The starting design was a 65-residue minibinder whose two helices lay against a helix-and-loop surface of a HAD hydrolase-like protein from a Xanthomonadales bacterium. All structures and binding effects described here were computed, not measured.

Target sequence: MPAHATRFILLDLDGTLTDPFPGISRCVQYALEQLGTPLPPRENLRKWIGPPLLESFRIYFEQLNLAHSEHLALDLYRERFSSIGLFENAVYPGVPRLLESLQSQDLKLILATAKPVVFARRILNHFGLHTFFHACHGSELDGRRTDKVELLQYILDQESVDAGRSVMIGDRHHDMAAGRYHGMQTIGVTWGYGSGQELLDAGAGQLAASPGELNRLLARSLS

Starting binder sequence: NSEIEKLKAQIKFLKSAIRILEARLKEAEKKGDKSYTKKRIKKYLKEKKKLFKKSQKALKKLQKQ

Structure prediction before any mutation:
Amino acid sequence: MPAHATRFILLDLDGTLTDPFPGISRCVQYALEQLGTPLPPRENLRKWIGPPLLESFRIYFEQLNLAHSEHLALDLYRERFSSIGLFENAVYPGVPRLLESLQSQDLKLILATAKPVVFARRILNHFGLHTFFHACHGSELDGRRTDKVELLQYILDQESVDAGRSVMIGDRHHDMAAGRYHGMQTIGVTWGYGSGQELLDAGAGQLAASPGELNRLLARSLS
Amino acid sequence: NSEIEKLKAQIKFLKSAIRILEARLKEAEKKGDKSYTKKRIKKYLKEKKKLFKKSQKALKKLQKQ
């Protein structure tokens, strides 16, 4: 039990609230196809959900022994993503009910995503989820605040968030590690792209297998 | 030969990247794009063309062996 009741809930987007795989994978394939690059098996693109996209492109060109073209690939990716790919997305079952339940509580919901905030806001608006959030934060197109530790520090400062009364919720190791770095409680969700073991290894304080279970865990920390 | 095939793949890739960059530069000039964007495209194009020539030279050397 935390020393004080939880008052701030920080939520990742990709793999936590929404499943971005169709959009991200198709835009990666578009970029690689435009460059005449061999395409990875579709299954291999699941591991691209979470890590910085620029780094994933860089590693892929290295693996193929091709000239570094990650910035060009990212530009091509964003051409399709900005108009088509960001809407090739789906809200996870149970997420709207979770957010409604949390909205009825005396607390602040904050989106904390490594995705460029301009795209994240459009996704939230598309699904009608933006009204649940006190604030929405993400990276910039130039790469600032893509690192989750940096992003959470920015949120702490901008929103006057008390880390000791906060929970960081996400589906990947970088969410857990960043939450712990700042002294927040951490809950890893296993319905996204990271395994329970990845999350535990990165310092998840608790795991949730569904939005319903997450809601129950949060109710306990609110008391 | 594995090294020859790697160089052939690299050359093919660089041809495609150069074609894309040249098309993007042409569009940027038509639209009156800001000089920073054109400068960035020109930088990438110079890098890819340099590597393309280097790869062609390396391939020729290996094919003589």

On binder helix 1, F13 sat among target L35, F61, L66, A67 and S69, while Q10 packed against target L66 and A67 and hydrogen-bonded to the A67 backbone. Binder S16 met target L35, I20 lay against target Q34, L35 and L72, L21 touched target L72, and R24 formed a salt bridge with target E79. On helix 2, Y44 rested on target H71 and L51 on target A67, and K48 hydrogen-bonded to target S69 and the H68 backbone.

## Variant 1: I20F/L21Y

Relative to the starting design, predicted binding deteriorated sharply with I20F/L21Y. Binder F20 reached target L76 but lost L35, while Y21 kept the contact with target L72. Adjacent aromatic rings may have been too bulky here, although neither edit was tested alone.

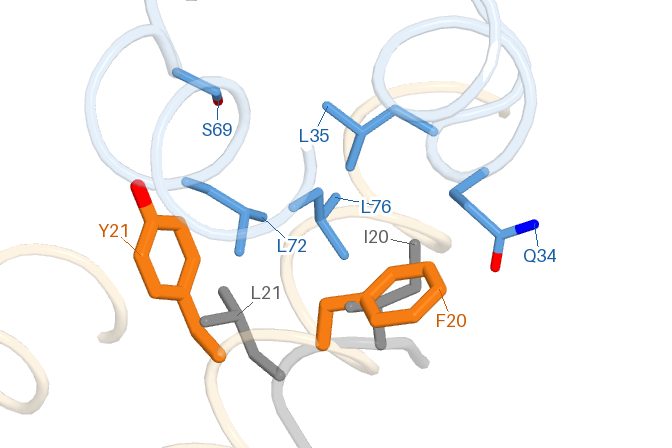
Binder I20F/L21Y near target Q34, L35, L72 and L76, with old side chains in gray, new ones in orange and target residues in blue. Here and below, any dashes link polar atoms that lie close in one sampled model; only those that persist from model to model count as bonds in the text.

## Variant 2: A17L/K48R

The computed binding call for A17L/K48R was a large loss. Binder A17 had grazed target L35 and L72, and K48 had bonded to the target loop at H68 and S69. The variant could not be placed reliably, so crowding at position 17 was only a possible cause.

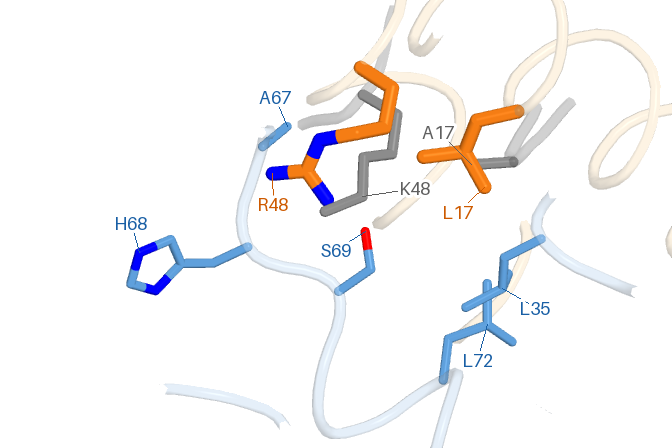
Binder A17L/K48R with target L35, H68, S69 and L72.

## Variant 3: K48S

The K48S variant was predicted to lose much of its affinity. The hydrogen bonds to target H68 and S69 disappeared, and nothing stable replaced them. Serine was probably too short to span the distance that lysine had covered.

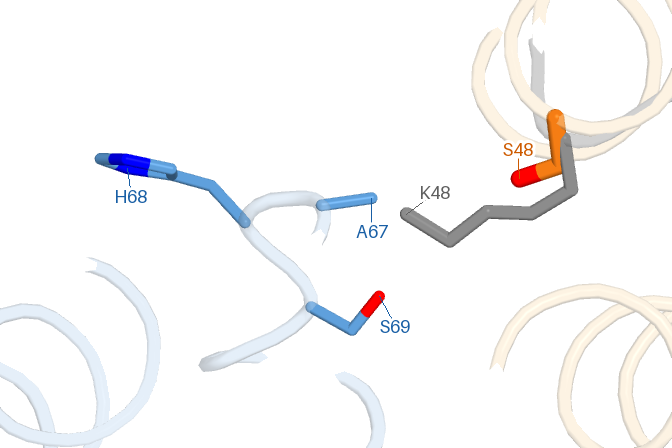
Binder K48S beside target A67, H68 and S69.

## Variant 4: R40K

R40K was modelled as detrimental to binding. Where arginine had only brushed target D75, lysine formed a salt bridge, and binder Y44 moved its contacts from target H71 to L72 and D75. Binder Q10, however, lost target L66, and F13 lost target L35. These losses may have outweighed the new charge pair.

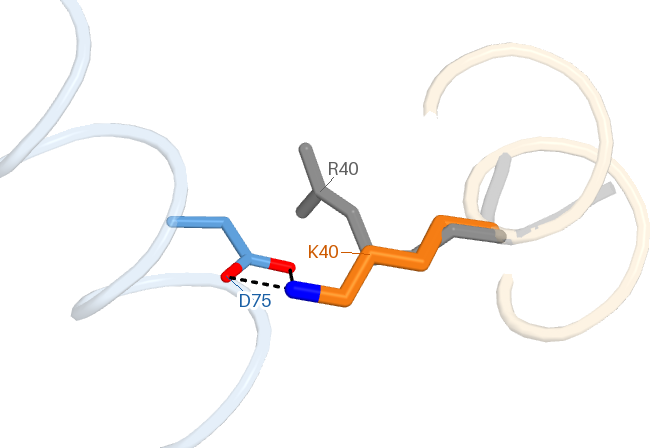
Binder R40K near target D75, with the old binder laid onto the new pose.

## Variant 5: A17F

A17F greatly lowered predicted affinity, and no dependable binding arrangement emerged. Alanine had sat close to target L35 and L72, suggesting a gap that could admit a methyl group but not a phenyl ring.

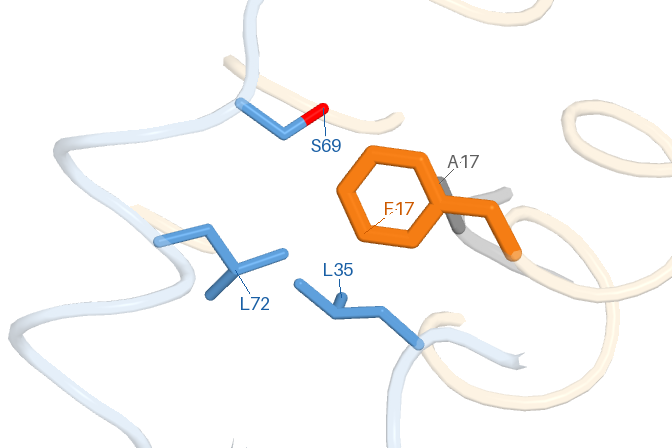
Binder A17F with target L35, S69 and L72.

## Variant 6: A17E

Introducing A17E brought a decline in computed binding. Glutamate hydrogen-bonded to target S69 and packed against L72, but binder Q10 lost its L66 packing and A67 backbone bond, and F13 lost target A67. A larger, charged residue may have disturbed the seating of the helix while being costly to bury.

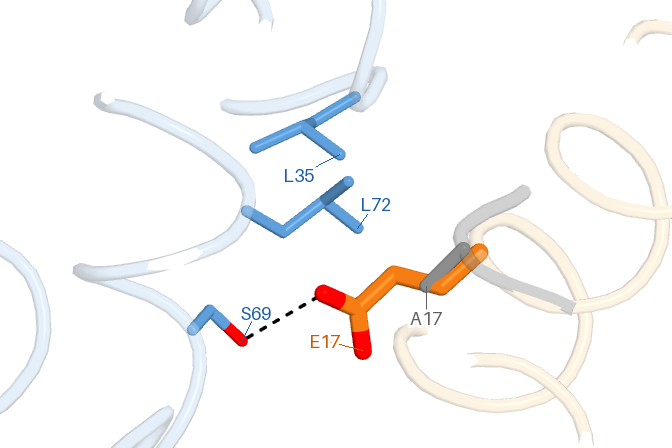
Binder A17E with target L35, S69 and L72.

## Variant 7: L21F

With L21F, modelled binding deteriorated greatly relative to the running best. Leucine had rested on target L72, whereas the variant had no well-defined pose. Together with variant 1, this suggested that position 21 accommodated aromatic rings poorly.

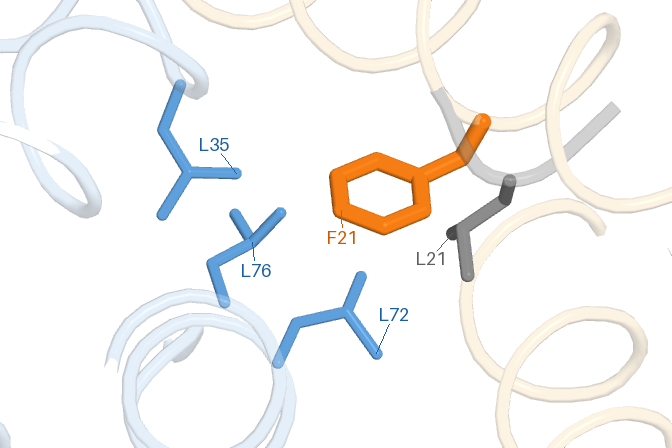
Binder L21F near target L35, L72 and L76.

## Variant 8: R24K/K48L

The prediction for R24K/K48L was a loss of affinity. Binder K24 retained the salt bridge with target E79, but L48 merely grazed target A67 and could not replace the hydrogen bonds to H68 and S69. Position 48 was therefore the likelier cause, though the edits were not separated.

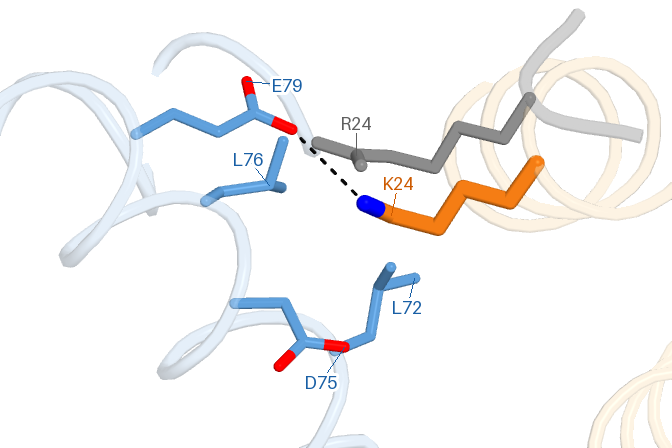
Binder R24K with target L72, D75, L76 and E79.

## Variant 9: R40E

The R40E variant was expected to keep roughly the affinity of the running best. The marginal contact with target D75 vanished, and binder R24 gained a salt bridge to that residue. Arginine 40 may have contributed little in this design, or R24 may have compensated.

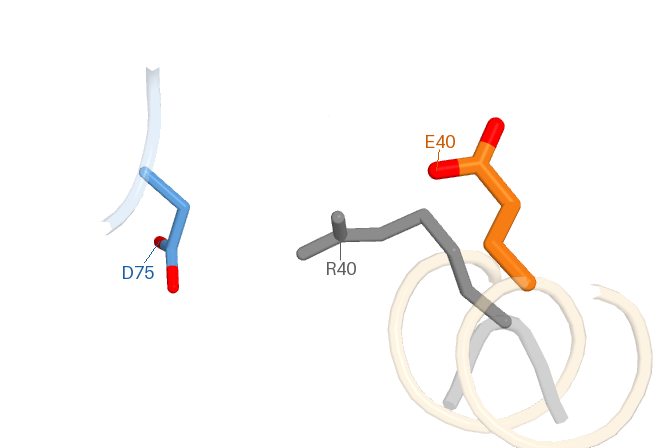
Binder R40E near target D75.

## Variant 10: R19D

R19D was approximately neutral for predicted binding. Arginine had only skimmed target Q34, and aspartate made no lasting contact. Tolerance of a charge reversal was consistent with a position at the edge of the interface.

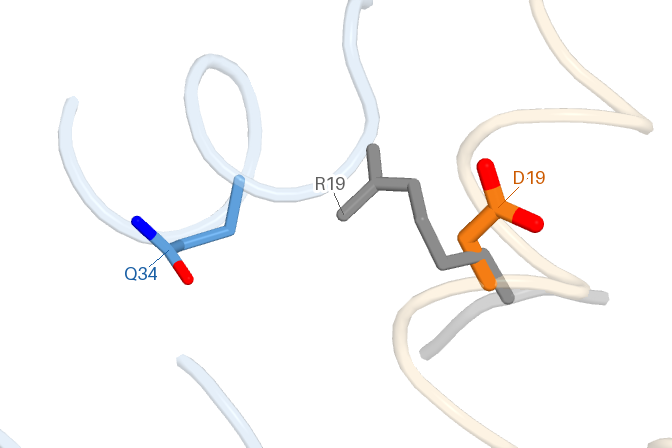
Binder R19D near target Q34.

## Variant 11: F13L/R24K

F13L/R24K left computed affinity about unchanged. Binder L13 kept target L35, F61, L66 and A67 but not S69, and I20 lost target L35. Binder K24 preserved the bridge to target E79 and added packing against L72. Both edits conserved the local chemistry, hydrophobic at 13 and positive at 24, which plausibly explained the tolerance.

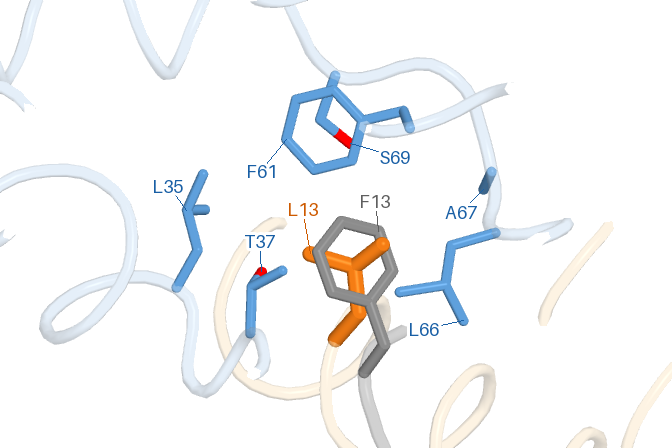
Binder F13L among target L35, F61, L66, A67 and S69.

## Variant 12: K6H/I20Y

Introducing K6H/I20Y produced a steep decline in predicted binding. Binder H6 packed against target N65. Binder Y20 reached target L76 and hydrogen-bonded to E79 but left Q34 and L35, while Y44 lost target H71. As in variant 1, a ring at position 20 may have fitted poorly, although K6H could also have contributed.

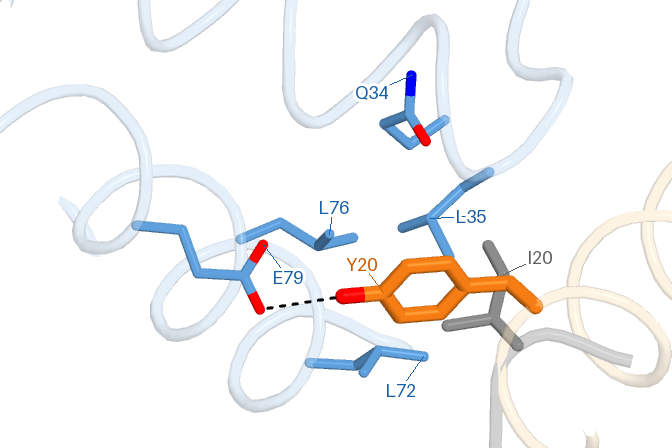
Binder I20Y with target Q34, L35, L72, L76 and E79.

## Variant 13: K6R/K48R

For K6R/K48R, computed binding deteriorated. Binder R6 still only brushed target N65, and R48 kept the hydrogen bonds to target H68 and S69. The contacts did not explain the loss.

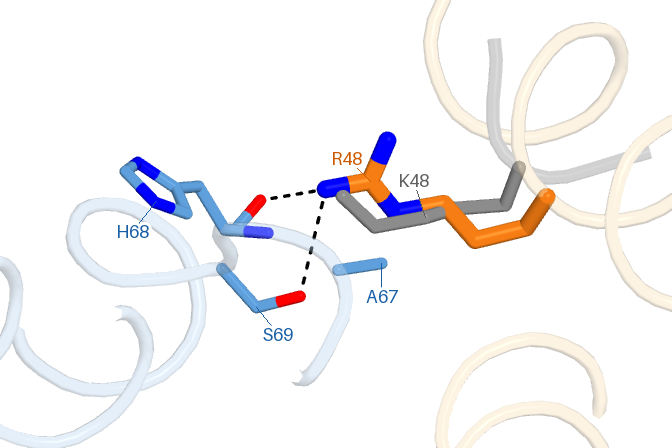
Binder K48R beside target A67, H68 and S69.

## Variant 14: K6L

The modelled binding call for K6L was a loss. Only a faint contact with target N65 disappeared, too little to account clearly for the result.

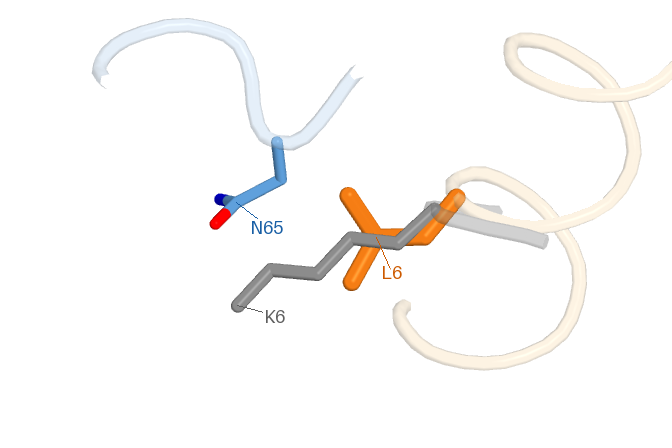
Binder K6L near target N65.

## Variant 15: S16H

The S16H variant was predicted to gain affinity, and it replaced the starting design as the running best. Histidine touched target L35 less than serine had. Elsewhere, binder F13 exchanged target A67 for T37, R24 gained a hydrogen bond to target Q34, and Y44 gained one to the target H71 backbone. The benefit therefore seemed indirect, perhaps arising from a reseating of both helices.

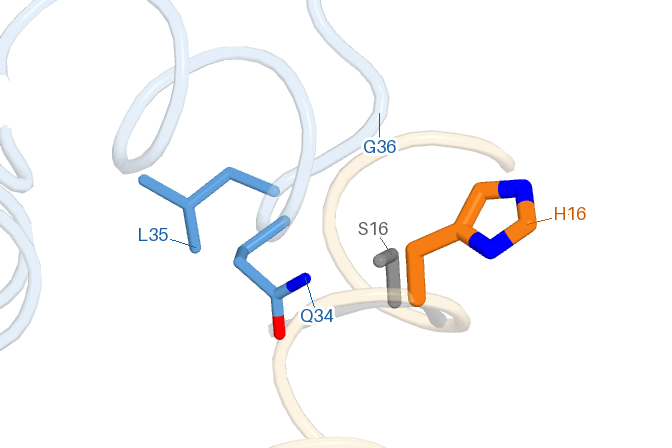
Binder S16H with target Q34, L35 and G36.

## Variant 16: Q10H/L51I

Added to S16H, Q10H/L51I was predicted to be strongly detrimental. Binder H10 kept the backbone bond to target A67 but lost L66, and I51 lost a light contact with target A67. New packing of binder F13 and L14 against A67 apparently did not compensate. Either edit could have spoiled the fit to this loop.

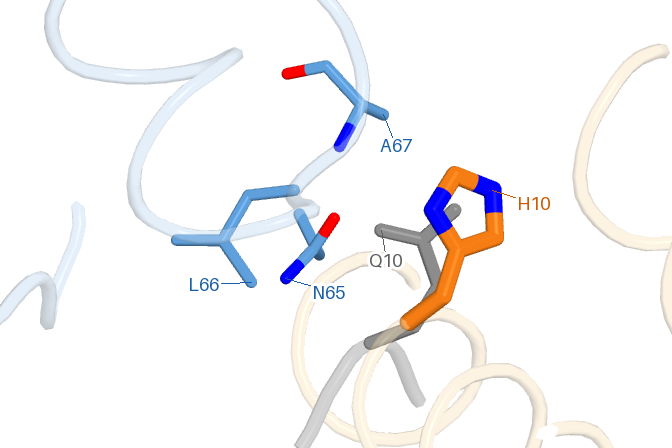
Binder Q10H beside target N65, L66 and A67.

## Variant 17: Y44I

Y44I sharply lowered the modelled affinity of the S16H design. There, tyrosine had packed against target H71, L72 and D75 and hydrogen-bonded to D75 and the H71 backbone. Isoleucine, shorter and lacking a hydroxyl, kept none of these contacts. Binder R40 also lost its salt bridge to target D75, and R24 its bond to target Q34, suggesting that tyrosine had helped to position the whole binder.

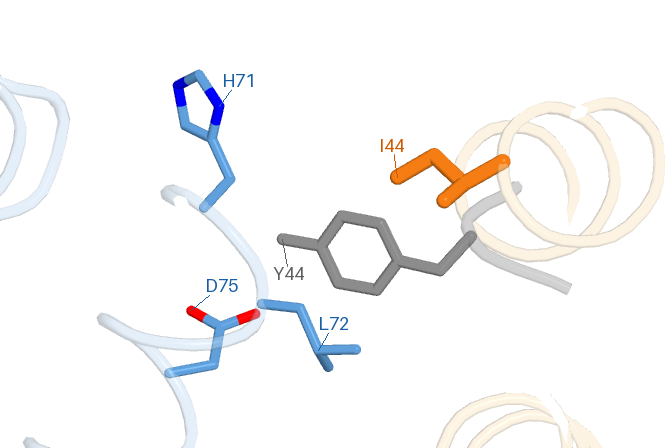
Binder Y44I with target H71, L72 and D75.

## Variant 18: L14Y/I20L

Introducing L14Y/I20L alongside S16H improved predicted binding, and both edits were kept. In the running best, I20 had only grazed target Q34, whereas L20 packed against target Q34 and L76. Position 14 traded a faint contact with target A67 for one with N65. Binder Q10 shifted its backbone bond from target A67 to N65, and K48 lost its bond to target S69. Leucine may have supplied reach without aromatic bulk, but neither edit could be credited alone.

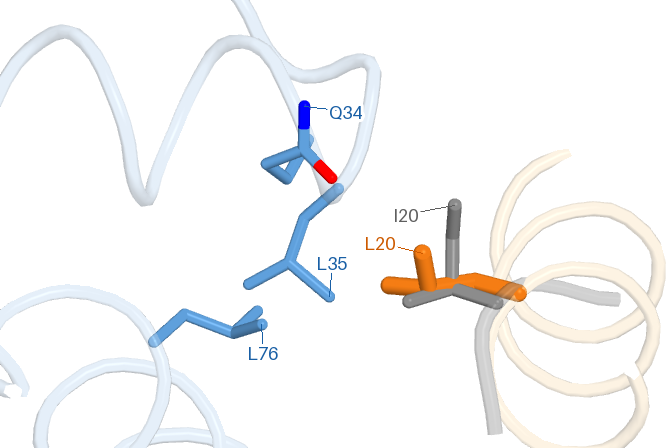
Binder I20L with target Q34, L35 and L76.

## The final design and the target's preferences

The best design carried L14Y/S16H/I20L and was predicted to bind far better than the start, with a confidently modelled interface. In it, binder H16 packed against target L35 and hydrogen-bonded to the Q34 backbone.

Final binder sequence: NSEIEKLKAQIKFYKHAIRLLEARLKEAEKKGDKSYTKKRIKKYLKEKKKLFKKSQKALKKLQKQ

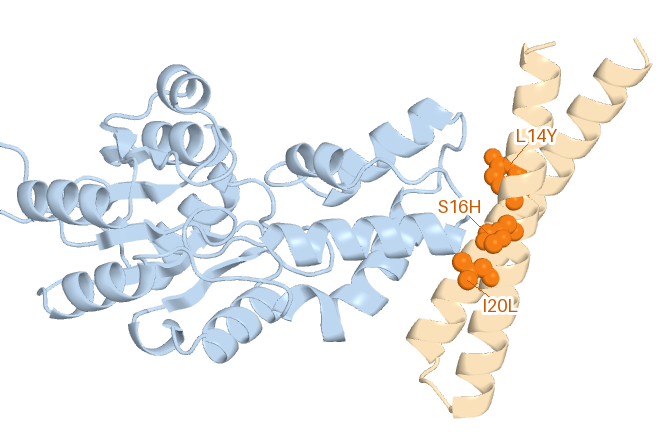
The final complex, with the target in pale blue, the binder in pale orange and side chains that differ from the start as orange spheres.

The predictions favored a hydrophobic face on binder helix 1: phenylalanine or leucine at 13 against target L35, F61 and L66, a small alanine at 17, and aliphatic residues at 20 and 21 against target Q34, L72 and L76. Histidine was preferred to serine at 16, and L20 was favored together with Y14. Around this face, the predictions favored Q10 and K48 for hydrogen bonds to the target loop, a positive residue at 24 for target E79, and Y44 for target H71 and D75. Binder positions 19 and 40 tolerated acidic residues in the starting design.

The changes to avoid in the binder were enlarging position 17, placing aromatic rings at 20 or 21, shortening K48 and removing the tyrosine at 44. K6L, R40K, K6R/K48R and Q10H/L51I were also disfavored, so neither a conserved charge nor an added contact guaranteed that predicted binding would hold.